# Mutations in a minibinder against an Undibacterium single-stranded DNA-binding protein

The target was the single-stranded DNA-binding protein from Undibacterium.

Target sequence: MIDGIVAGRMYGVAETRSGQSGSVYVTCKLKVATDEGDTIMCNVITFQQSVRSALMALGDGESVCLSGALTPKVWTDKQGNTRPAIDLIAHAILNVQRGQ

Starting binder sequence: GKVAYIVNLIVSVKIGGKKYEARFTFIVIVEDDDDDLSDEKLLKILEGILEQLEEQAEQLKKKSPGNSEFARAALAQLSAFMAIIKERIKKLKQ

Predicted starting complex, target first:
Amino acid sequence: MIDGIVAGRMYGVAETRSGQSGSVYVTCKLKVATDEGDTIMCNVITFQQSVRSALMALGDGESVCLSGALTPKVWTDKQGNTRPAIDLIAHAILNVQRGQ
Amino acid sequence: GKVAYIVNLIVSVKIGGKKYEARFTFIVIVEDDDDDLSDEKLLKILEGILEQLEEQAEQLKKKSPGNSEFARAALAQLSAFMAIIKERIKKLKQ
Repeated sequence: MIDGIVAGRMYGVAETRSGQSGSVYVTCKLKVATDEGDTIMCNVITFQQSVRSALMALGDGESVCLSGALTPKVWTDKQGNTRPAIDLIAHAILNVQRGQ
Repeated sequence: GKVAYIVNLIVSVKIGGKKYEARFTFIVIVEDDDDDLSDEKLLKILEGILEQLEEQAEQLKKKSPGNSEFARAALAQLSAFMAIIKERIKKLKQ
């Protein structure tokens, strides 16, 4: 198991989902910049209610930092190129919102 | 003028099959110079966040002297987030 932290920006908004057993979870996607200037996609799932609620409160483009179990992935784009991605099961969140 | 940023850090730990939660909510105040995402503004925000996280870690150590499994797990998560923020600050100063 790889445990780590991913910092990125919301790509779209989070969505509430139900599993086959009726369990509730939230999914979202993050755009993550690498040190080389490339962007990779992080696919997030979280089950904890407080992390779910914090993610659902974020809009497109907002910054967030998530901690959890990482799974490195590859996928093939429409041009046939191999692209990296990260799957993340999140159990901690740091987010910043502008106050009034 | 001054702008307030509300920072929420929520960590979950699992102890003996039961889930526990630590919440750290604090405010970082920075001068708003009307740059949207200038490196200077981001640096001020990140330095404010780091200062507050360091204070929260010290408070957690004082309130849970030594041996609480929850305090150790929460401190580990705080340290991980602080390390990420320190690295981002270092890169912005280059």

All structures and outcomes described here were computed, and none was confirmed by experiment.

## L to A at position 9

Changing L to A at position 9 gave a variant that ranked worse than the starting design. In the binder's first strand, L9 had rested against target L94, and with alanine the binder could not be placed reliably. A methyl group was probably too small to sustain this hydrophobic contact.

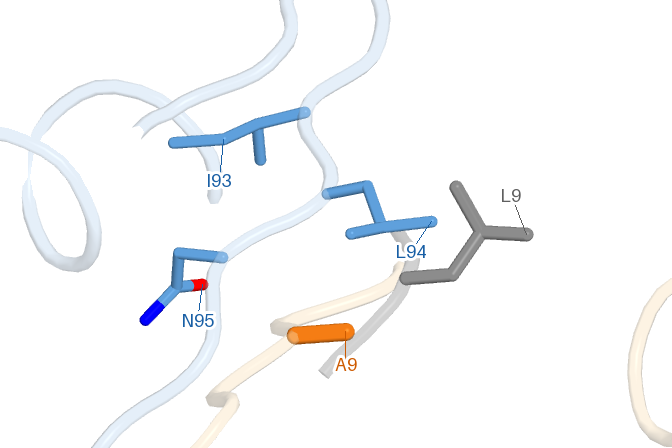
L to A at binder position 9, overlaid on the earlier pose near target I93, L94 and N95, with the old side chain gray, the new one orange and target residues blue. These views use one predicted model apiece and draw its polar contacts as dashes; a bond that most other predictions lack is treated as absent in the text.

## I to S at position 84

The mutation of I to S at position 84 was predicted to bind worse. From the binder's second helix, I84 had leaned against target I5, whereas the variant had no dependable pose. Small, polar serine was presumably a poor partner for that nonpolar side chain.

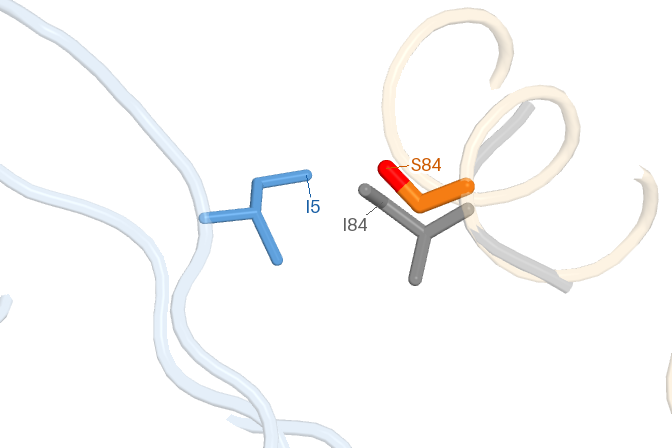
I to S at position 84, overlaid on the earlier pose beside target I5.

## I to A at position 10 and K to T at position 19

With I to A at position 10 and K to T at position 19, the ranking was essentially unchanged. Binder A10 kept the backbone hydrogen bond to target I93 and the contact with S50, but lost the packing against I93. Position 19, in the second strand, still only grazed target Q48. Binder V11 left target A92, while binder E21 gained hydrogen bonds to the backbone of target Q49 and S50, perhaps offsetting the losses. The starting design remained the running best.

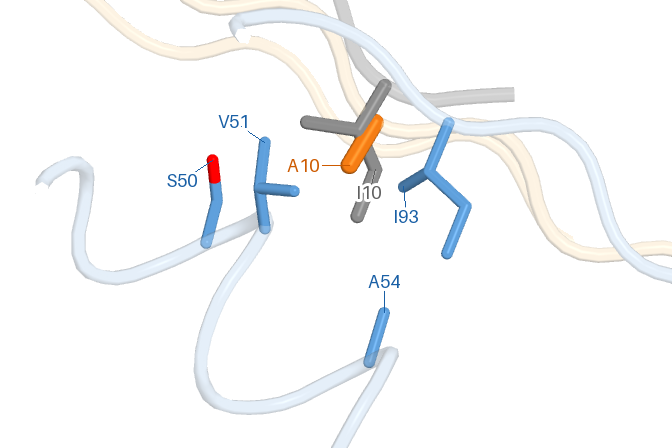
I to A at position 10, with target S50, V51, A54 and I93.

## L to V at position 9 and V to H at position 11

A variant combining L to V at position 9 with V to H at position 11 was less likely to bind, by the model. The original first-strand residues had contacted target L94 and A92, respectively, but the new pose was too uncertain to interpret. Polar histidine may have fitted poorly against A92, although neither mutation was tested alone.

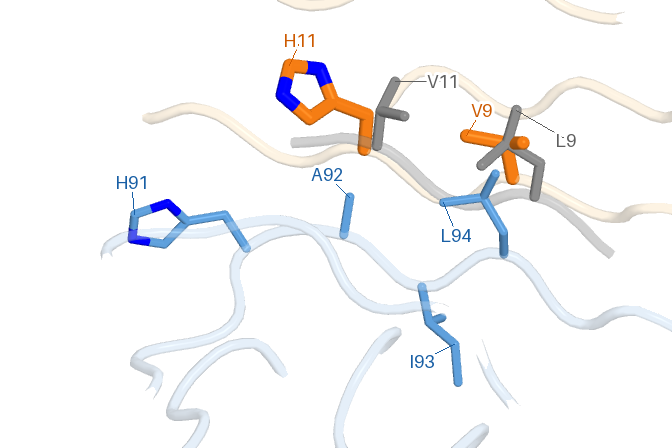
L to V at position 9 and V to H at position 11, with target H91, A92, I93 and L94.

## I to L at position 6

Replacing I with L at position 6 made no appreciable difference to predicted binding, and the mutation was not kept. Both residues met target Q97 through a hydrogen bond between backbones, which plausibly left the side chain free to vary.

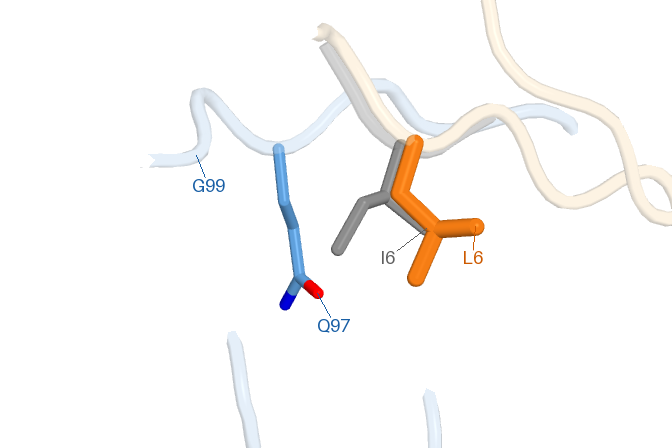
I to L at position 6, with target Q97 and G99.

## V to Q at position 3 and A to F at position 80

The pairing of V to Q at position 3 and A to F at position 80 ranked about level with the running best. Binder Q3 preserved valine's contact with target R98 and added hydrogen bonds to that residue and the backbone of G99. In the second helix, F80 met target I5 as alanine had, and the binder's D35 formed a salt bridge with target R98. These additions brought no net gain, and neither mutation was retained.

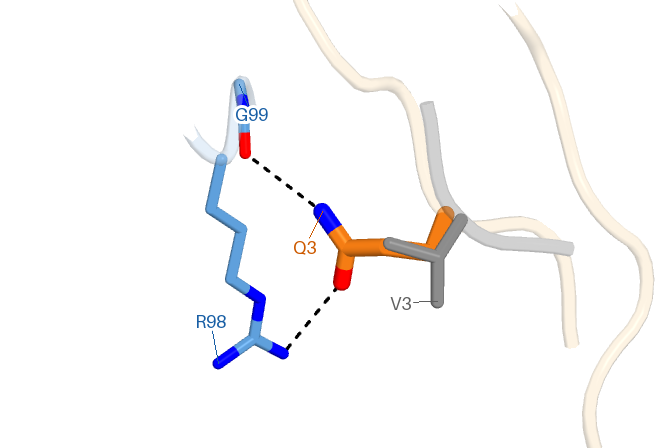
V to Q at position 3, with target R98 and G99.

## A to E at position 4

The variant with A to E at position 4 was predicted to bind better and became the running best. This first-strand position made the same backbone hydrogen bond to target G99 before and after, so the contacts did not explain the improvement.

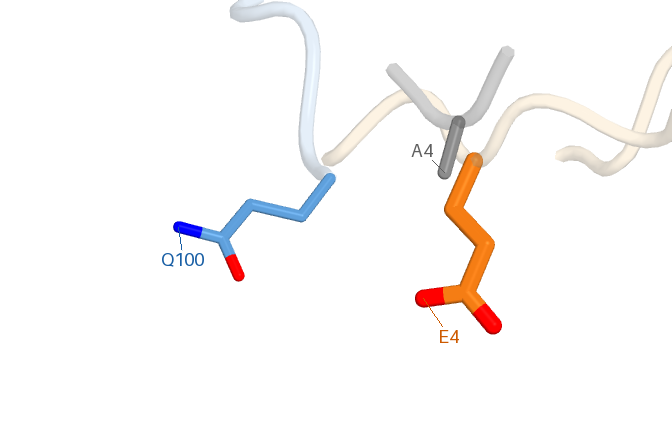
A to E at position 4, with target Q100.

## I to A at position 10 and S to A at position 12

Together, I to A at position 10 and S to A at position 12 ranked worse. Binder A10 again lost its packing against target I93. At the end of the same strand, A12 kept the backbone pairing with target H91 and touched Q48, but lacked serine's additional hydrogen bonds to H91. Binder V11 also withdrew from target A92. New contacts from binder K19 and E21 to target residues 48 to 50 apparently did not compensate.

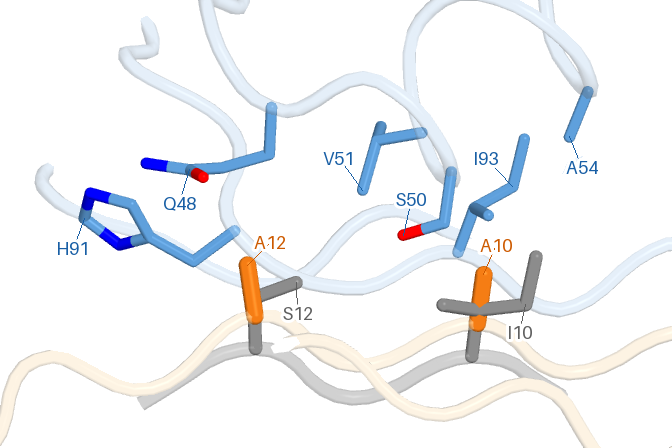
I to A at position 10 and S to A at position 12, with target Q48, S50, H91 and I93.

## L to V at position 9 and S to A at position 12

When L to V at position 9 accompanied S to A at position 12, the variant was predicted to bind far better, and both mutations entered the running best. Binder V9 still met target L94, while A12 held the backbone bond to target H91, gave up serine's other bonds and touched Q48. Although binder V11 lost its hold on target A92, binder L53, Q77 and F81 gained contacts with target L94, A92 and I93, respectively.

Valine suits a strand, and the smaller side chains may have let the helices settle closer to the target. Each mutation had previously failed with a different partner, so neither could be credited alone.

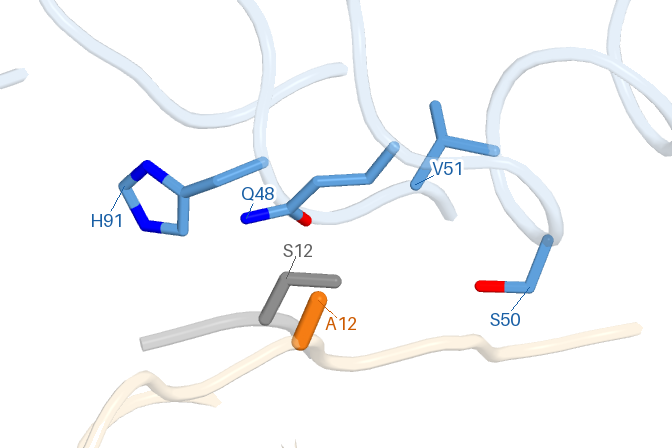
S to A at position 12, with target Q48, S50, V51 and H91.

## L to I at position 37 and L to Q at position 53

The mutations L to I at position 37 and L to Q at position 53 made the variant far less likely to bind, by the model. Binder position 37, in a loop, remained marginal, brushing target R9 and now V96. In the first helix, Q53 lost leucine's contact with target L94. Removing hydrophobic cover from L94 seemed the likelier cause, though it was not isolated.

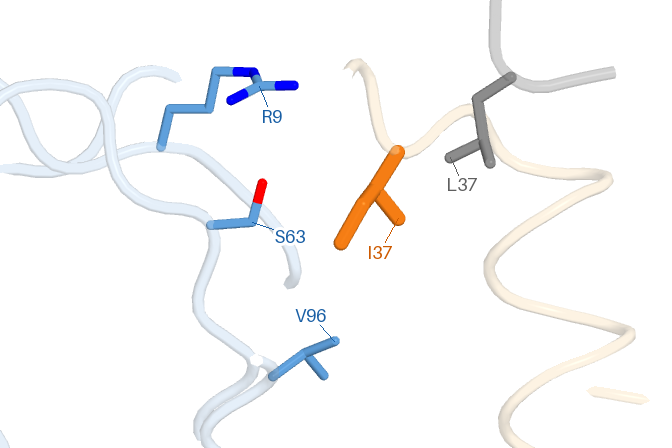
L to I at position 37, with the earlier binder overlaid on the new pose near target R9, S63 and V96.

## I to A at position 10

On its own, I to A at position 10 ranked worse than the running best. The backbone bond to target I93 survived, and binder E21 gained a hydrogen bond to the backbone of target S50, but the packing against I93 disappeared. This suggested that isoleucine's nonpolar bulk contributed here, even though its loss had been tolerated alongside T19 in the starting design.

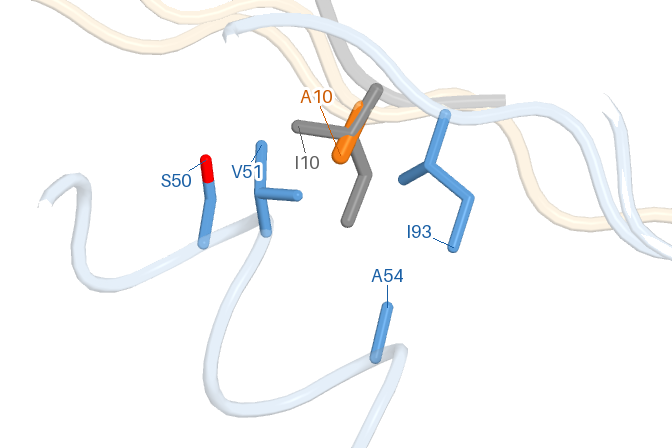
I to A at position 10, with target S50, V51, A54 and I93.

## E to W at position 21

Predicted binding was far worse after the change of E to W at position 21. From the binder's second strand, glutamate had hydrogen-bonded to target S50. Tryptophan lay against target Q48 and S50 without that bond, and binder L53 lost touch with target L94. The bulky ring appeared to be a poor substitute for a carboxylate at this polar patch.

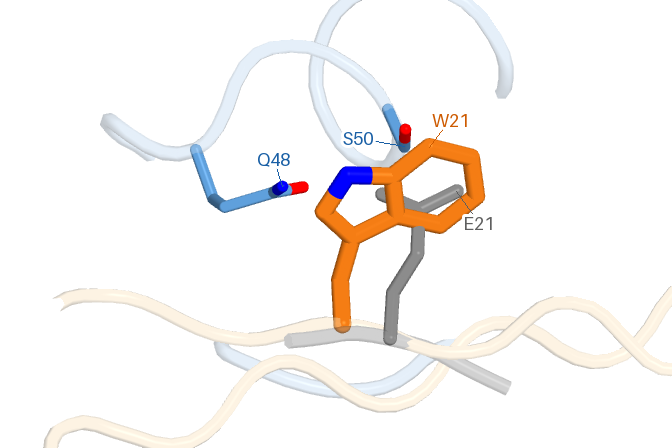
E to W at position 21, with target Q48 and S50.

## V to A at position 9 and R to V at position 23

The variant carrying V to A at position 9 and R to V at position 23 ranked far worse. Binder A9 still reached target L94, while V23, in the second strand, lost arginine's faint contact with target S50. Binder N8 lost a hydrogen bond to target N95, and binder F81 parted from target I5 and S67. The result agreed with alanine being too small at position 9, although V23 may also have contributed.

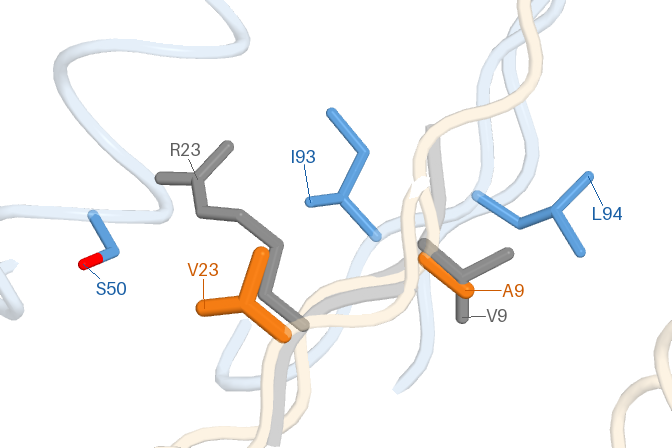
V to A at position 9 and R to V at position 23, with target S50, I93 and L94.

## L to W at position 53 and F to I at position 81

With L to W at position 53 and F to I at position 81, the binder was predicted to bind far worse. Binder L53 had met target L94, and F81, in the second helix, had spanned target I5, C65, S67, A92, I93 and L94. No trustworthy pose emerged for the variant. Tryptophan may have crowded the site, or isoleucine may have failed to cover the surface occupied by the flat ring.

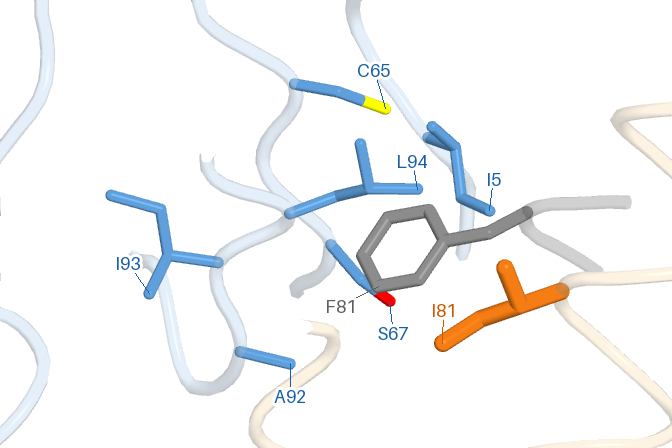
F to I at position 81, with target I5, C65, S67, A92, I93 and L94.

## I to D at position 6 and V to I at position 11

Combining I to D at position 6 with V to I at position 11 produced a variant that ranked better and became the running best. Binder D6 kept the backbone bond to target Q97. Where V11 had only skimmed target H91 and A92, the longer I11 settled against A92. That restored contact offered a plausible explanation, but a contribution from aspartate could not be excluded.

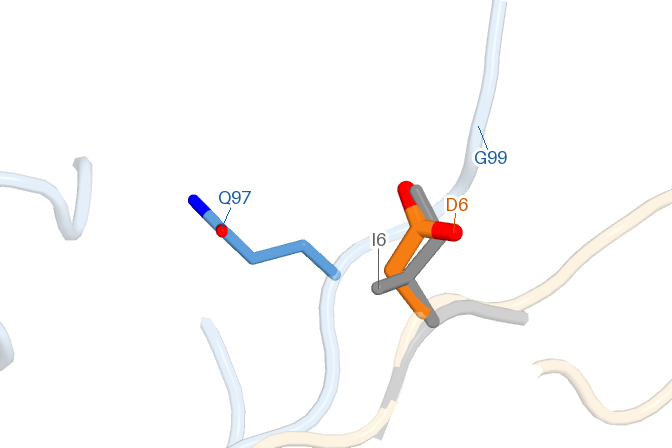
I to D at position 6, with target Q97 and G99.

## E to D at position 21 and I to M at position 85

By the model, E to D at position 21 with I to M at position 85 was far less likely to bind. Binder D21 touched target S50 but made no hydrogen bond to it, and M85, in the second helix, lost isoleucine's slight contact with target L94. Aspartate retained the charge but was probably too short to reproduce the bond. As with tryptophan, losing that bond accompanied a large decline, although M85 could have shared responsibility.

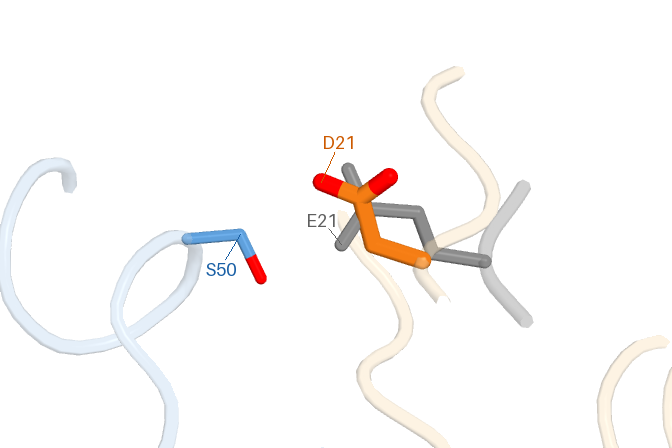
E to D at position 21, with target S50.

## I to A at position 10 and Q to H at position 77

The variant with I to A at position 10 and Q to H at position 77 was predicted to bind worse. In the binder's second helix, H77 preserved glutamine's hydrogen bond to target S67 and its contact with A92. Binder A10 once more lost the packing against target I93, and binder V7 left target L94, while binder K19, R23 and F81 gained contacts with target Q48, S50 and L66, respectively. Since A10 had been unfavorable alone, histidine was not necessarily harmful.

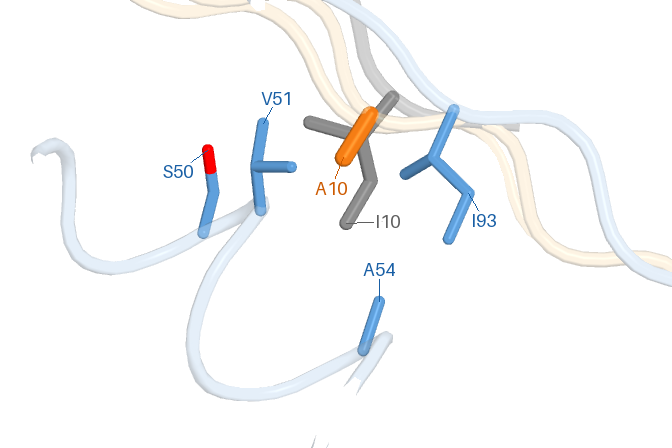
I to A at position 10, with target S50, V51, A54 and I93.

## V to T at position 3 and F to L at position 81

Changing V to T at position 3 and F to L at position 81 left the variant ranked far worse. Binder V3 had lain against target R98, and F81 across the patch around target C65, A92 and L94, but the new binder's placement was uncertain. Position 3 had tolerated polar glutamine in another pair, so loss of the aromatic ring was the more probable cause.

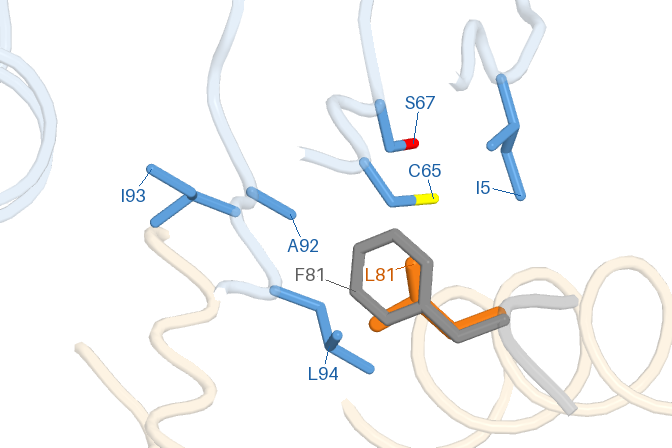
F to L at position 81, with target I5, C65, S67, A92, I93 and L94.

## The final design and what the target favors

The best design overall carried A to E at position 4, I to D at position 6, L to V at position 9, V to I at position 11 and S to A at position 12. It ranked far better than the starting design, and its interface was predicted with confidence.

Final binder sequence: GKVEYDVNVIIAVKIGGKKYEARFTFIVIVEDDDDDLSDEKLLKILEGILEQLEEQAEQLKKKSPGNSEFARAALAQLSAFMAIIKERIKKLKQ

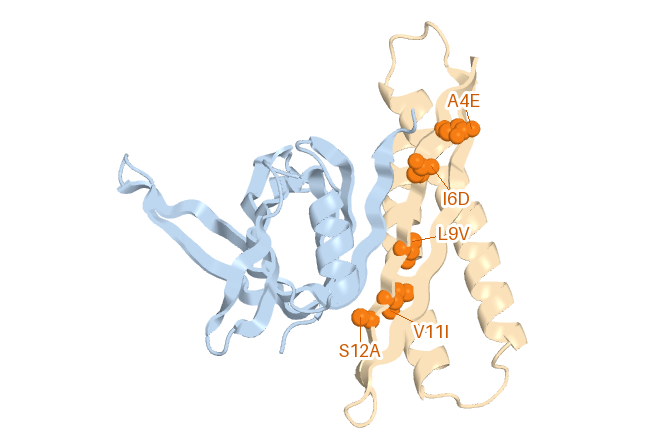
The final complex, with the target pale blue, the binder pale orange and side chains that differ from the start shown as orange spheres.

The predictions favored a binder strand paired with target residues 91 to 99 through backbone hydrogen bonds from positions 4, 6, 8, 10 and 12. Positions 4 and 6 accommodated acidic side chains, and alanine sufficed at position 12 when paired with V9. The strand's hydrophobic contacts were best served by valine at 9 against target L94, isoleucine at 10 against I93 and isoleucine at 11 against A92.

Beyond that strand, the predictions favored an aromatic ring at binder position 81 over the patch around target C65, A92 and L94, with aliphatic side chains at 53 near target L94 and at 84 against target I5. Glutamate at binder position 21 and glutamine at 77 supplied hydrogen bonds to target S50 and S67.

The clearest mutations to avoid, each unfavorable alone, were alanine at binder position 9 or 10, serine at 84 and tryptophan at 21. Evidence from paired mutations also weighed against histidine at 11, aspartate at 21, glutamine or tryptophan at 53, and an aliphatic replacement for F81.